A helical phenylalanine, flanked by a leucine, marked one side of the site on this target, a chemotaxis phosphatase CheX-like domain-containing protein from a Terriglobia bacterium. From there the surface ran across a second helix to an extended loop. The binder was a 122-residue nanobody, numbered here sequentially like the target.

Target: MTDDGIERVLAKSTGEVLEQMFFVRALNEPNPSPPATESQLVAEVSFEGQPSGRLGLRVNAAAARSIAADFLGEDECSLSEGQVGEVICELANIICGSVLSSVESETTFRLKSPRLLSMPEEFAAEGAVVHSVTLDRGVLGVAFSAEKPICPLAV

Starting nanobody: QVQLVETGGGLVQAGGSLRLSCAASGNTDGIASMGWYRQAPGKQRELVAAIFSTGLRRYADSVQGRFTISRDNAKNAVYLQMNSLTPEDTAVYFCNAEENEVRPGGGFPDYWGQGTQVTVSS

This is the structural model for those sequences.
Amino acid sequence: MTDDGIERVLAKSTGEVLEQMFFVRALNEPNPSPPATESQLVAEVSFEGQPSGRLGLRVNAAAARSIAADFLGEDECSLSEGQVGEVICELANIICGSVLSSVESETTFRLKSPRLLSMPEEFAAEGAVVHSVTLDRGVLGVAFSAEKPICPLAV
Amino acid sequence: QVQLVETGGGLVQAGGSLRLSCAASGNTDGIASMGWYRQAPGKQRELVAAIFSTGLRRYADSVQGRFTISRDNAKNAVYLQMNSLTPEDTAVYFCNAEENEVRPGGGFPDYWGQGTQVTVSS
Repeated sequence: MTDDGIERVLAKSTGEVLEQMFFVRALNEPNPSPPATESQLVAEVSFEGQPSGRLGLRVNAAAARSIAADFLGEDECSLSEGQVGEVICELANIICGSVLSSVESETTFRLKSPRLLSMPEEFAAEGAVVHSVTLDRGVLGVAFSAEKPICPLAV
Repeated sequence: QVQLVETGGGLVQAGGSLRLSCAASGNTDGIASMGWYRQAPGKQRELVAAIFSTGLRRYADSVQGRFTISRDNAKNAVYLQMNSLTPEDTAVYFCNAEENEVRPGGGFPDYWGQGTQVTVSS
């Protein structure tokens, strides 16, 4: 049940970061998915360690802009696309750090700088553990993968 | 091991300006973000401004529009330009740096400078 344990860590980390640091509430009930034609922002954080791996984060444009506005304390209409992307990258970085702080490892993990991906299908590597969060303005997904199985720290 | 040294503090009259500098030395390859915190007598340390590895900048509401954080990656230095100072900005200002390295159970390690006093007289 290694995948189930990591999915619980991913879910907990994602919810806590969104709520506590970004002031975004996850909804208990699914909203309708955003239109398939709505653009997506996808960020990636790679990490090196034992094992190495990555976290992908995908979010529709409307939700991304709302998140960025709340984080920066700005009106949505005043944000550049670059600012929105930078906030989404930082969100991915913080979630990745939170996940990695909750797993077993004999070594530290080094996170590479987060970056936006130009190809949204690269969100999740084959075999990634995926968690989705329903938001007021859309859906945020996170995908976690590692080169070897990784286990949660005991609670 | 990272050492942070703040400079630029001092006494200034209300409405004046100061520029704080913080230089990082030692094993700085792992530093991802840098920022400034302050602590007034009898109060808790609070964030003033941060700059992340992406270049994203975040400010406390109380300083928005008056303070500007900037970073010189080549020098591993961060700066805080403080304009329109008021006596309520009086505090010890601390430089902070966070690594991009995570220890299980420990989160991101960070480092603190010794602080520099800023005093704004009325």

At the outset, CDR2 gathered around that ring, target Phe71, while CDR3 made backbone hydrogen bonds to target Ser101, Phe109 and Leu111. All structures and effects described here were computed, not measured in the laboratory. Each round made its changes on the template, meaning the best design up to that point.

## Round 1: G105F

Gly105 in CDR3 shared a backbone hydrogen bond with target Ser101, and G105F gave it an aromatic side chain. The change was predicted to weaken binding and was dropped. The complex could not be modelled reliably, so no contacts explained the loss; a wholly apolar ring may have suited this spot poorly.

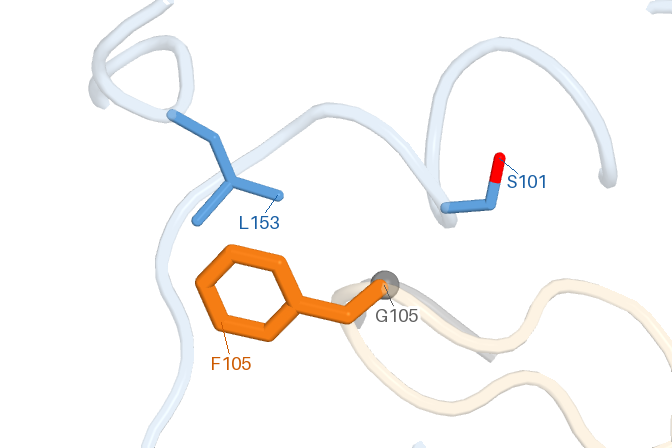
G105F beside target Ser101 and Leu153, with the old side chain in gray, the new one in orange and target residues in blue. Each close-up shows one of several predicted models, with close polar atoms joined by dashes; the text counts only contacts that most of the models share.

## Round 2: F52Y

F52Y added a hydroxyl to the CDR2 ring that lay against target Phe71 and Glu90. This was expected to enhance affinity, and the variant became the template. Tyr52 kept both partners. Its more polar tip may have been a better neighbour for the glutamate, although no new hydrogen bond appeared.

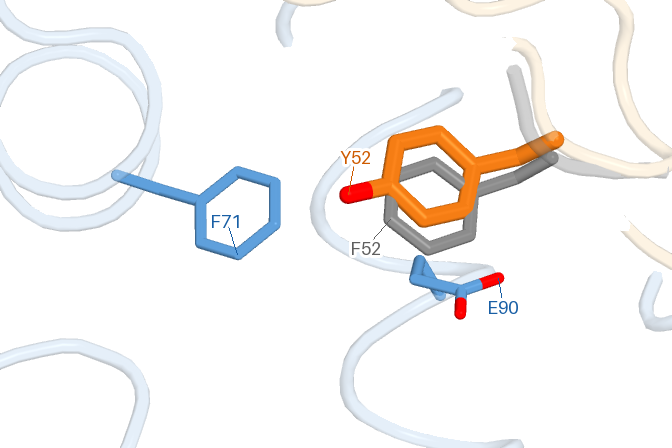
F52Y with target Phe71 and Glu90.

## Round 3: V102F

Val102 of CDR3 nestled against target Leu100, Ser101 and Leu111, its backbone bonded to that of target Phe109. V102F enlarged it. By the model, the variant was far less likely to bind, and the template stood. No dependable binding geometry emerged. With the backbone held so close to the target, there was probably no room for a ring.

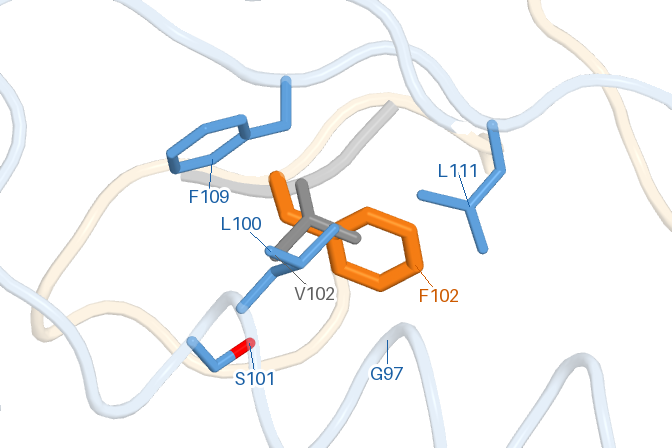
V102F among target Gly97, Leu100, Ser101, Phe109 and Leu111.

## Round 4: R58I+N100Q

R58I+N100Q altered two hydrogen-bonding residues. Binder Arg58 touched target Phe71 and Leu72 and bonded to the Phe71 backbone, while binder Asn100 held the backbone of target Leu111 through both its main chain and its side chain. The pair was predicted to weaken binding sharply and was discarded.

The nanobody's placement became uncertain. Isoleucine has no side-chain donor, and glutamine carries its amide one carbon farther out, so either change could have broken a bond to the target backbone.

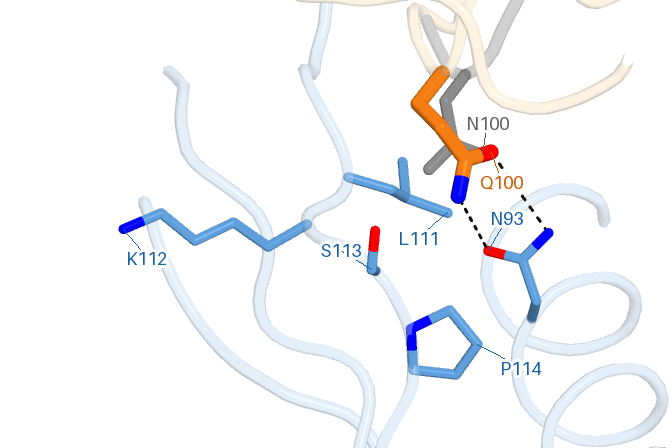
N100Q with target Asn93 and Leu111 through Pro114.

## Round 5: S53T+R58K

S53T+R58K made conservative changes in CDR2, where Ser53 grazed target Ser113 and Pro114 and Arg58 reached target Phe71 and Leu72. Together they were expected to help, and both entered the template.

Thr53 stayed at the margin, and Lys58 kept the bond to the Phe71 backbone while letting go of Leu72. Lysine evidently could serve as the donor, but these contacts explained neither the gain nor which change produced it.

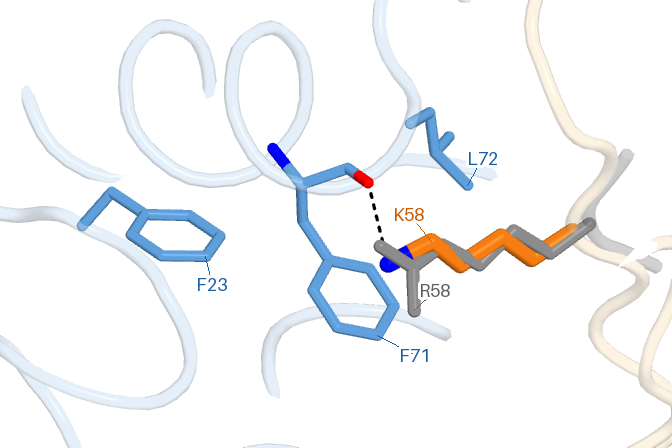
R58K near target Phe23, Phe71 and Leu72.

## Round 6: T53A+E101L

T53A+E101L trimmed binder Thr53, which skimmed target Ser113 and Pro114, and replaced binder Glu101, which hydrogen-bonded to target Thr108 and formed a salt bridge with target Arg110. Predicted binding was about the same, so the template was kept.

Leu101 lost both polar links but still leaned on Arg110, Ala53 brushed Ser113, and binder Asn100 gained a hydrogen bond to target Asn93. The salt bridge may have been worth little, as is common at protein surfaces, or its loss may have been offset.

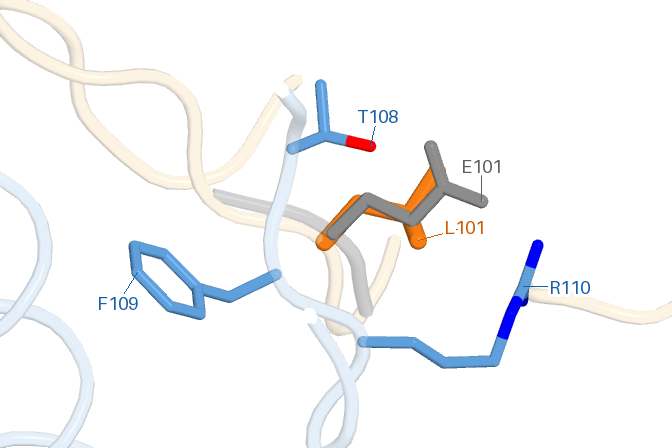
E101L alongside target Thr108, Phe109 and Arg110.

## Round 7: K58F+Y59I+R103H

K58F+Y59I+R103H spanned CDR2 and CDR3. Lys58 had bonded to the backbone of target Phe71, Tyr59 had just reached target Leu72, and Arg103 had rested on target Thr108. The combination was expected to reduce affinity greatly, and none of it was retained.

The model settled on no clear arrangement. As in round 4, binder position 58 had lost its donor, a plausible cause that could not be separated from the accompanying changes.

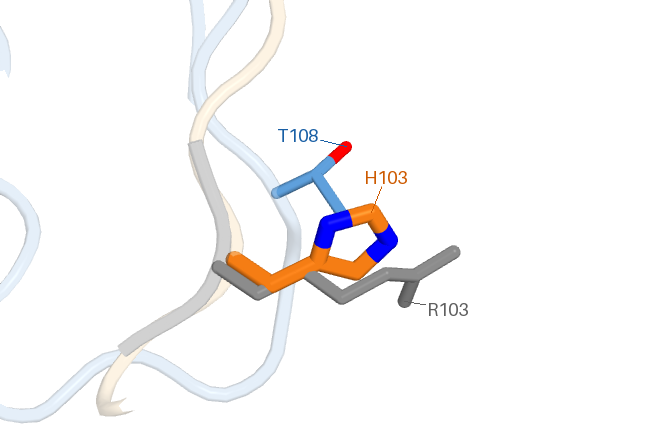
R103H next to target Thr108.

## Round 8: L56H+R103W

L56H+R103W put rings in place of binder Leu56, which sat against target Leu72, Glu86 and Val87, and binder Arg103, on target Thr108. Binding became much less likely, by the model, and the template stayed. There was no trustworthy complex to inspect. Polar histidine may have matched the target's leucine and valine badly, though the bulky tryptophan could also have been responsible.

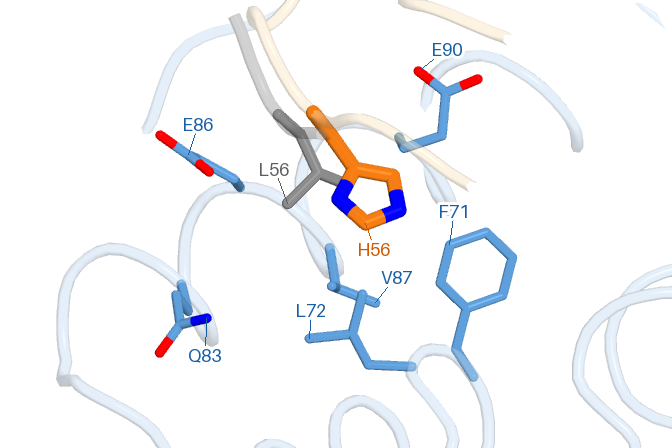
L56H among target Phe71, Leu72, Gln83, Glu86, Val87 and Glu90.

## Round 9: G105H

G105H returned to the CDR3 glycine bonded to target Ser101. It was expected neither to help nor to hurt, and was not carried forward. His105 preserved the backbone bond and added a contact with target Leu153. A ring could therefore fit, which suggested that size alone had not been phenylalanine's problem in round 1, although the template had changed since.

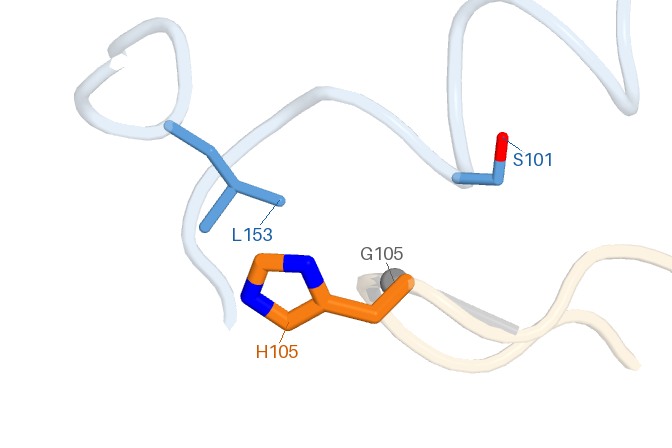
G105H with target Ser101 and Leu153.

## Round 10: T53L

Binder Thr53 made only glancing contact with target Ser113 and Pro114, and T53L lengthened it. The change was predicted to strengthen binding, giving a new template.

Leu53 now lay snugly against both residues, probably because it could reach the apolar proline ring. In CDR3, Asn100 gained a hydrogen bond to target Asn93 and Val102 met target Gly97, which may also have contributed.

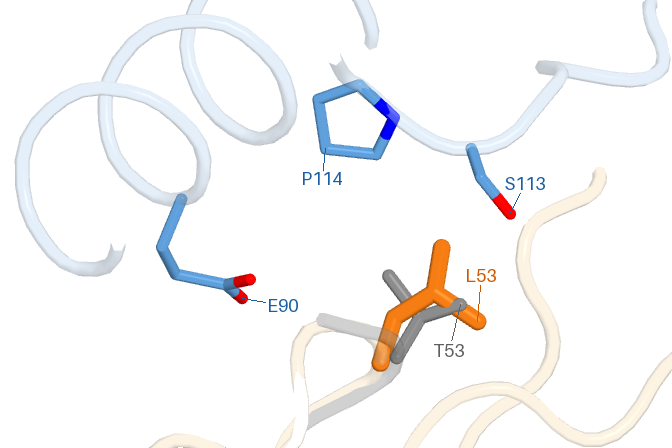
T53L near target Glu90, Ser113 and Pro114.

## Round 11: V102E

V102E introduced a charge where binder Val102 fitted against target Gly97, Leu100 and Ser101 and paired with the backbone of target Phe109. A large reduction in affinity was expected, and valine stayed. The variant could not be placed with confidence. Burying a carboxylate there was probably costly; taken with round 3, this pointed to a need for a small apolar side chain.

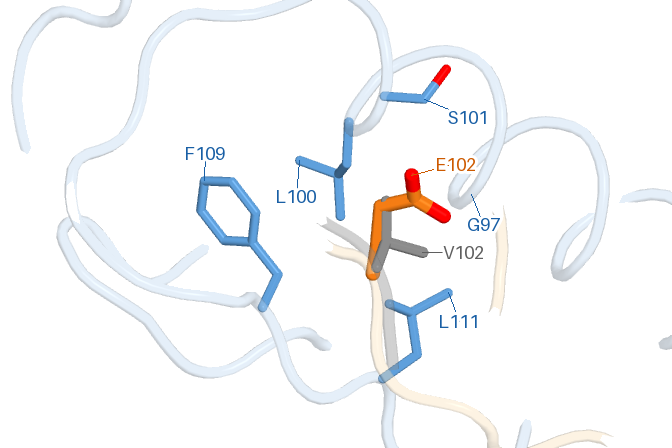
V102E surrounded by target Gly97, Leu100, Ser101, Phe109 and Leu111.

## Round 12: T28I+G30N+L53S

T28I+G30N+L53S changed two CDR1 residues that had no lasting target contact, and restored serine in place of binder Leu53, which lay on target Ser113 and Pro114. By the model, this design was more likely to bind, and it became the template.

Asn30 touched target Arg110 and hydrogen-bonded to the backbone of target Leu111. Binder Asp29 gained a salt bridge with Arg110, and binder Asn100 settled against Leu111. Ile28 remained unengaged, and Ser53 gave up leucine's packing. Recruiting CDR1 seemed to outweigh that loss, though no change was tested alone.

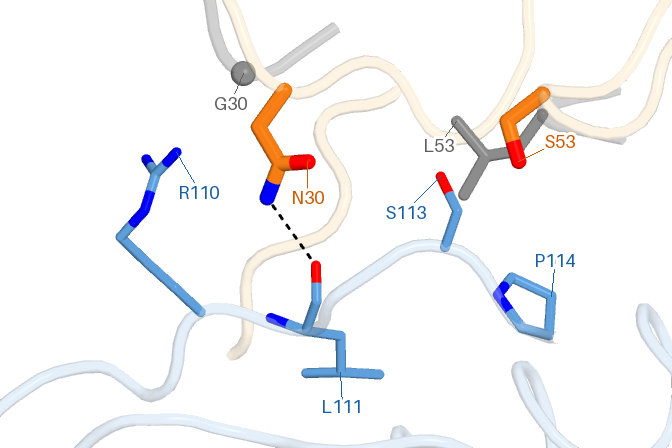
L53S and G30N with target Arg110, Leu111, Ser113 and Pro114.

## Round 13: L56Y

L56Y enlarged the CDR2 leucine lodged among target Phe71, Leu72, Glu86 and Val87. It was expected to hurt badly and was set aside. No convincing complex resulted. Since the histidine variant had also fared poorly, this niche probably suited a branched aliphatic side chain better than a flat ring bearing polar atoms.

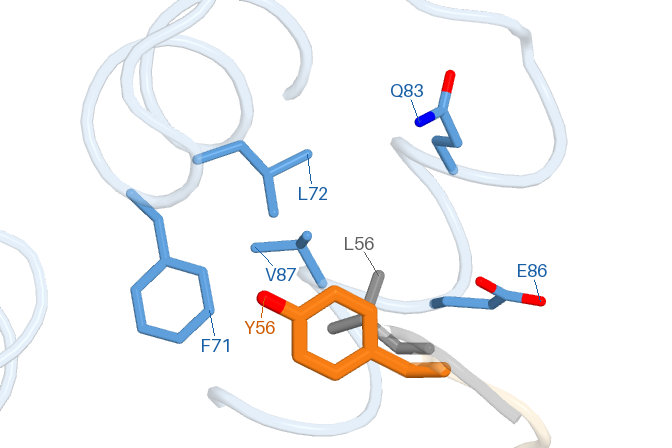
L56Y among target Phe71, Leu72, Gln83, Glu86 and Val87.

## Round 14: A32G+E101I+G106F

A32G+E101I+G106F replaced binder Glu101, salt-bridged to target Arg110, and binder Ala32 and Gly106, which lightly touched target Asn93 and Ser101 respectively. Expected affinity hardly moved, leaving the template in place.

Ile101 rested on target Thr108 and Arg110, Gly32 made no consistent contact, and Phe106 only grazed Ser101. As in round 6, apolar packing at binder position 101 seemed able to stand in for the charge pair.

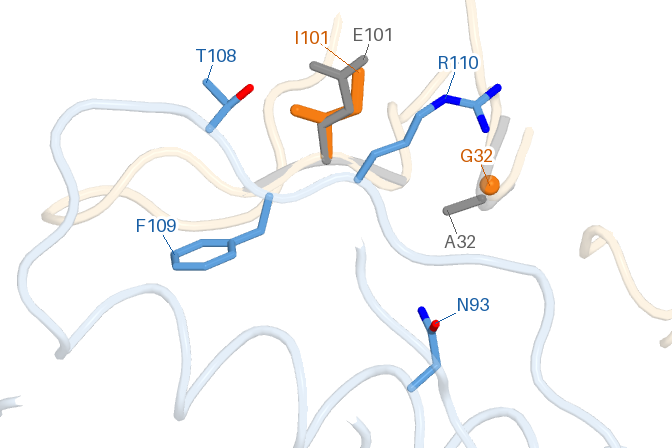
E101I and A32G with target Asn93, Thr108, Phe109 and Arg110.

## Round 15: Y52S+G55D

Y52S+G55D removed the CDR2 ring lying on target Phe71 and Glu90, and put an acid at binder Gly55, on the fringe of target Glu86. The pair was predicted to weaken binding severely and was rejected.

Ser52 scarcely reached Glu90, and Asp55 found no steady partner. Binder Asp29 lost its salt bridge, Asn30 its bond to target Leu111, and Thr54 its contact with Glu86. In return, binder Asn30 bonded to target Arg110 and binder Leu56 touched Glu90. Lost aromatic packing and repulsion from the acidic helix were both plausible causes.

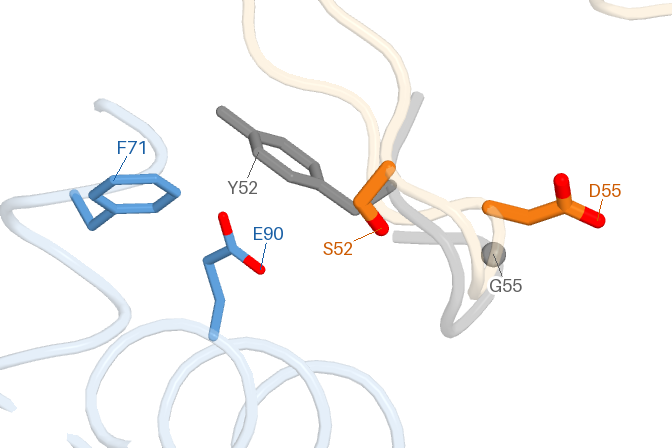
Y52S and G55D near target Phe71 and Glu90.

## Round 16: Y52F+G106N

Y52F+G106N took the hydroxyl off binder Tyr52, against target Phe71 and Glu90, and added an amide at binder Gly106, which brushed target Ser101. The result was far less likely to bind, by the model, and was not kept.

Phe52 retained both partners, Asn106 had no stable contact, and binder Val102 picked up target Leu111. However, the same Asp29, Asn30 and Thr54 contacts disappeared from the binder as in round 15. This agreed with round 2 in suggesting a role for the hydroxyl, but losing a flexible CDR3 glycine may have mattered too.

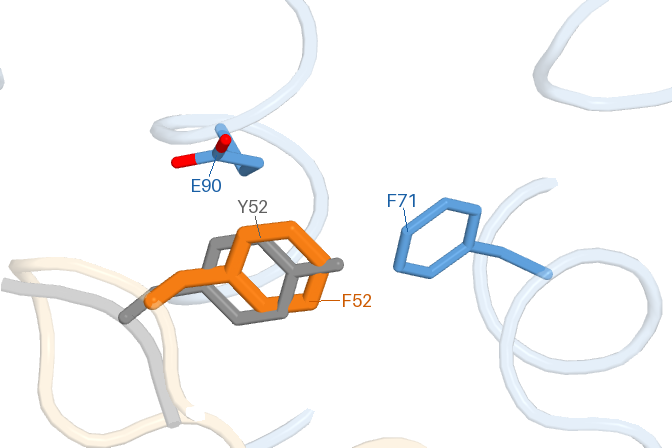
Y52F against target Phe71 and Glu90.

## The final design and what the predictions favor

The best design was the template from round 12, which differed from the start by T28I+G30N+F52Y+R58K. Its interface was modelled with confidence, and it was predicted to be far more likely to bind than the starting nanobody.

Final nanobody: QVQLVETGGGLVQAGGSLRLSCAASGNIDNIASMGWYRQAPGKQRELVAAIYSTGLRKYADSVQGRFTISRDNAKNAVYLQMNSLTPEDTAVYFCNAEENEVRPGGGFPDYWGQGTQVTVSS

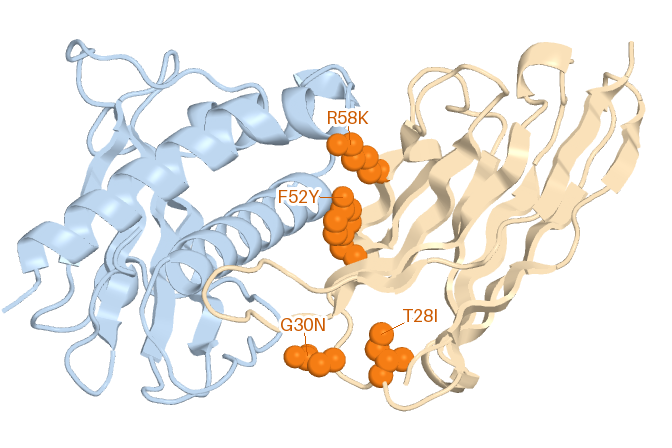
The whole final complex, with the target in pale blue, the binder in pale orange and side chains that differ from the start as orange spheres.

Around target Phe71, the predictions favor a binder with tyrosine at 52, leucine at 56 and a long hydrogen-bond donor such as lysine at 58. Along the target loop, they favor backbone pairing through a compact Val102 and Asn100 in CDR3, joined by Asp29 and Asn30 of CDR1 at target Arg110 and Leu111. Binder position 101 appears to accept aliphatic residues, and leucine at 53 is expected to help, though the best design did without it.

On the binder, the predictions argue against bulk or charge at 102, tyrosine at 56 and phenylalanine at 105. Less certainly, because these changes came with others, they also discourage histidine at 56, shrinking the aromatic residue at 52 and removing the donor at 58.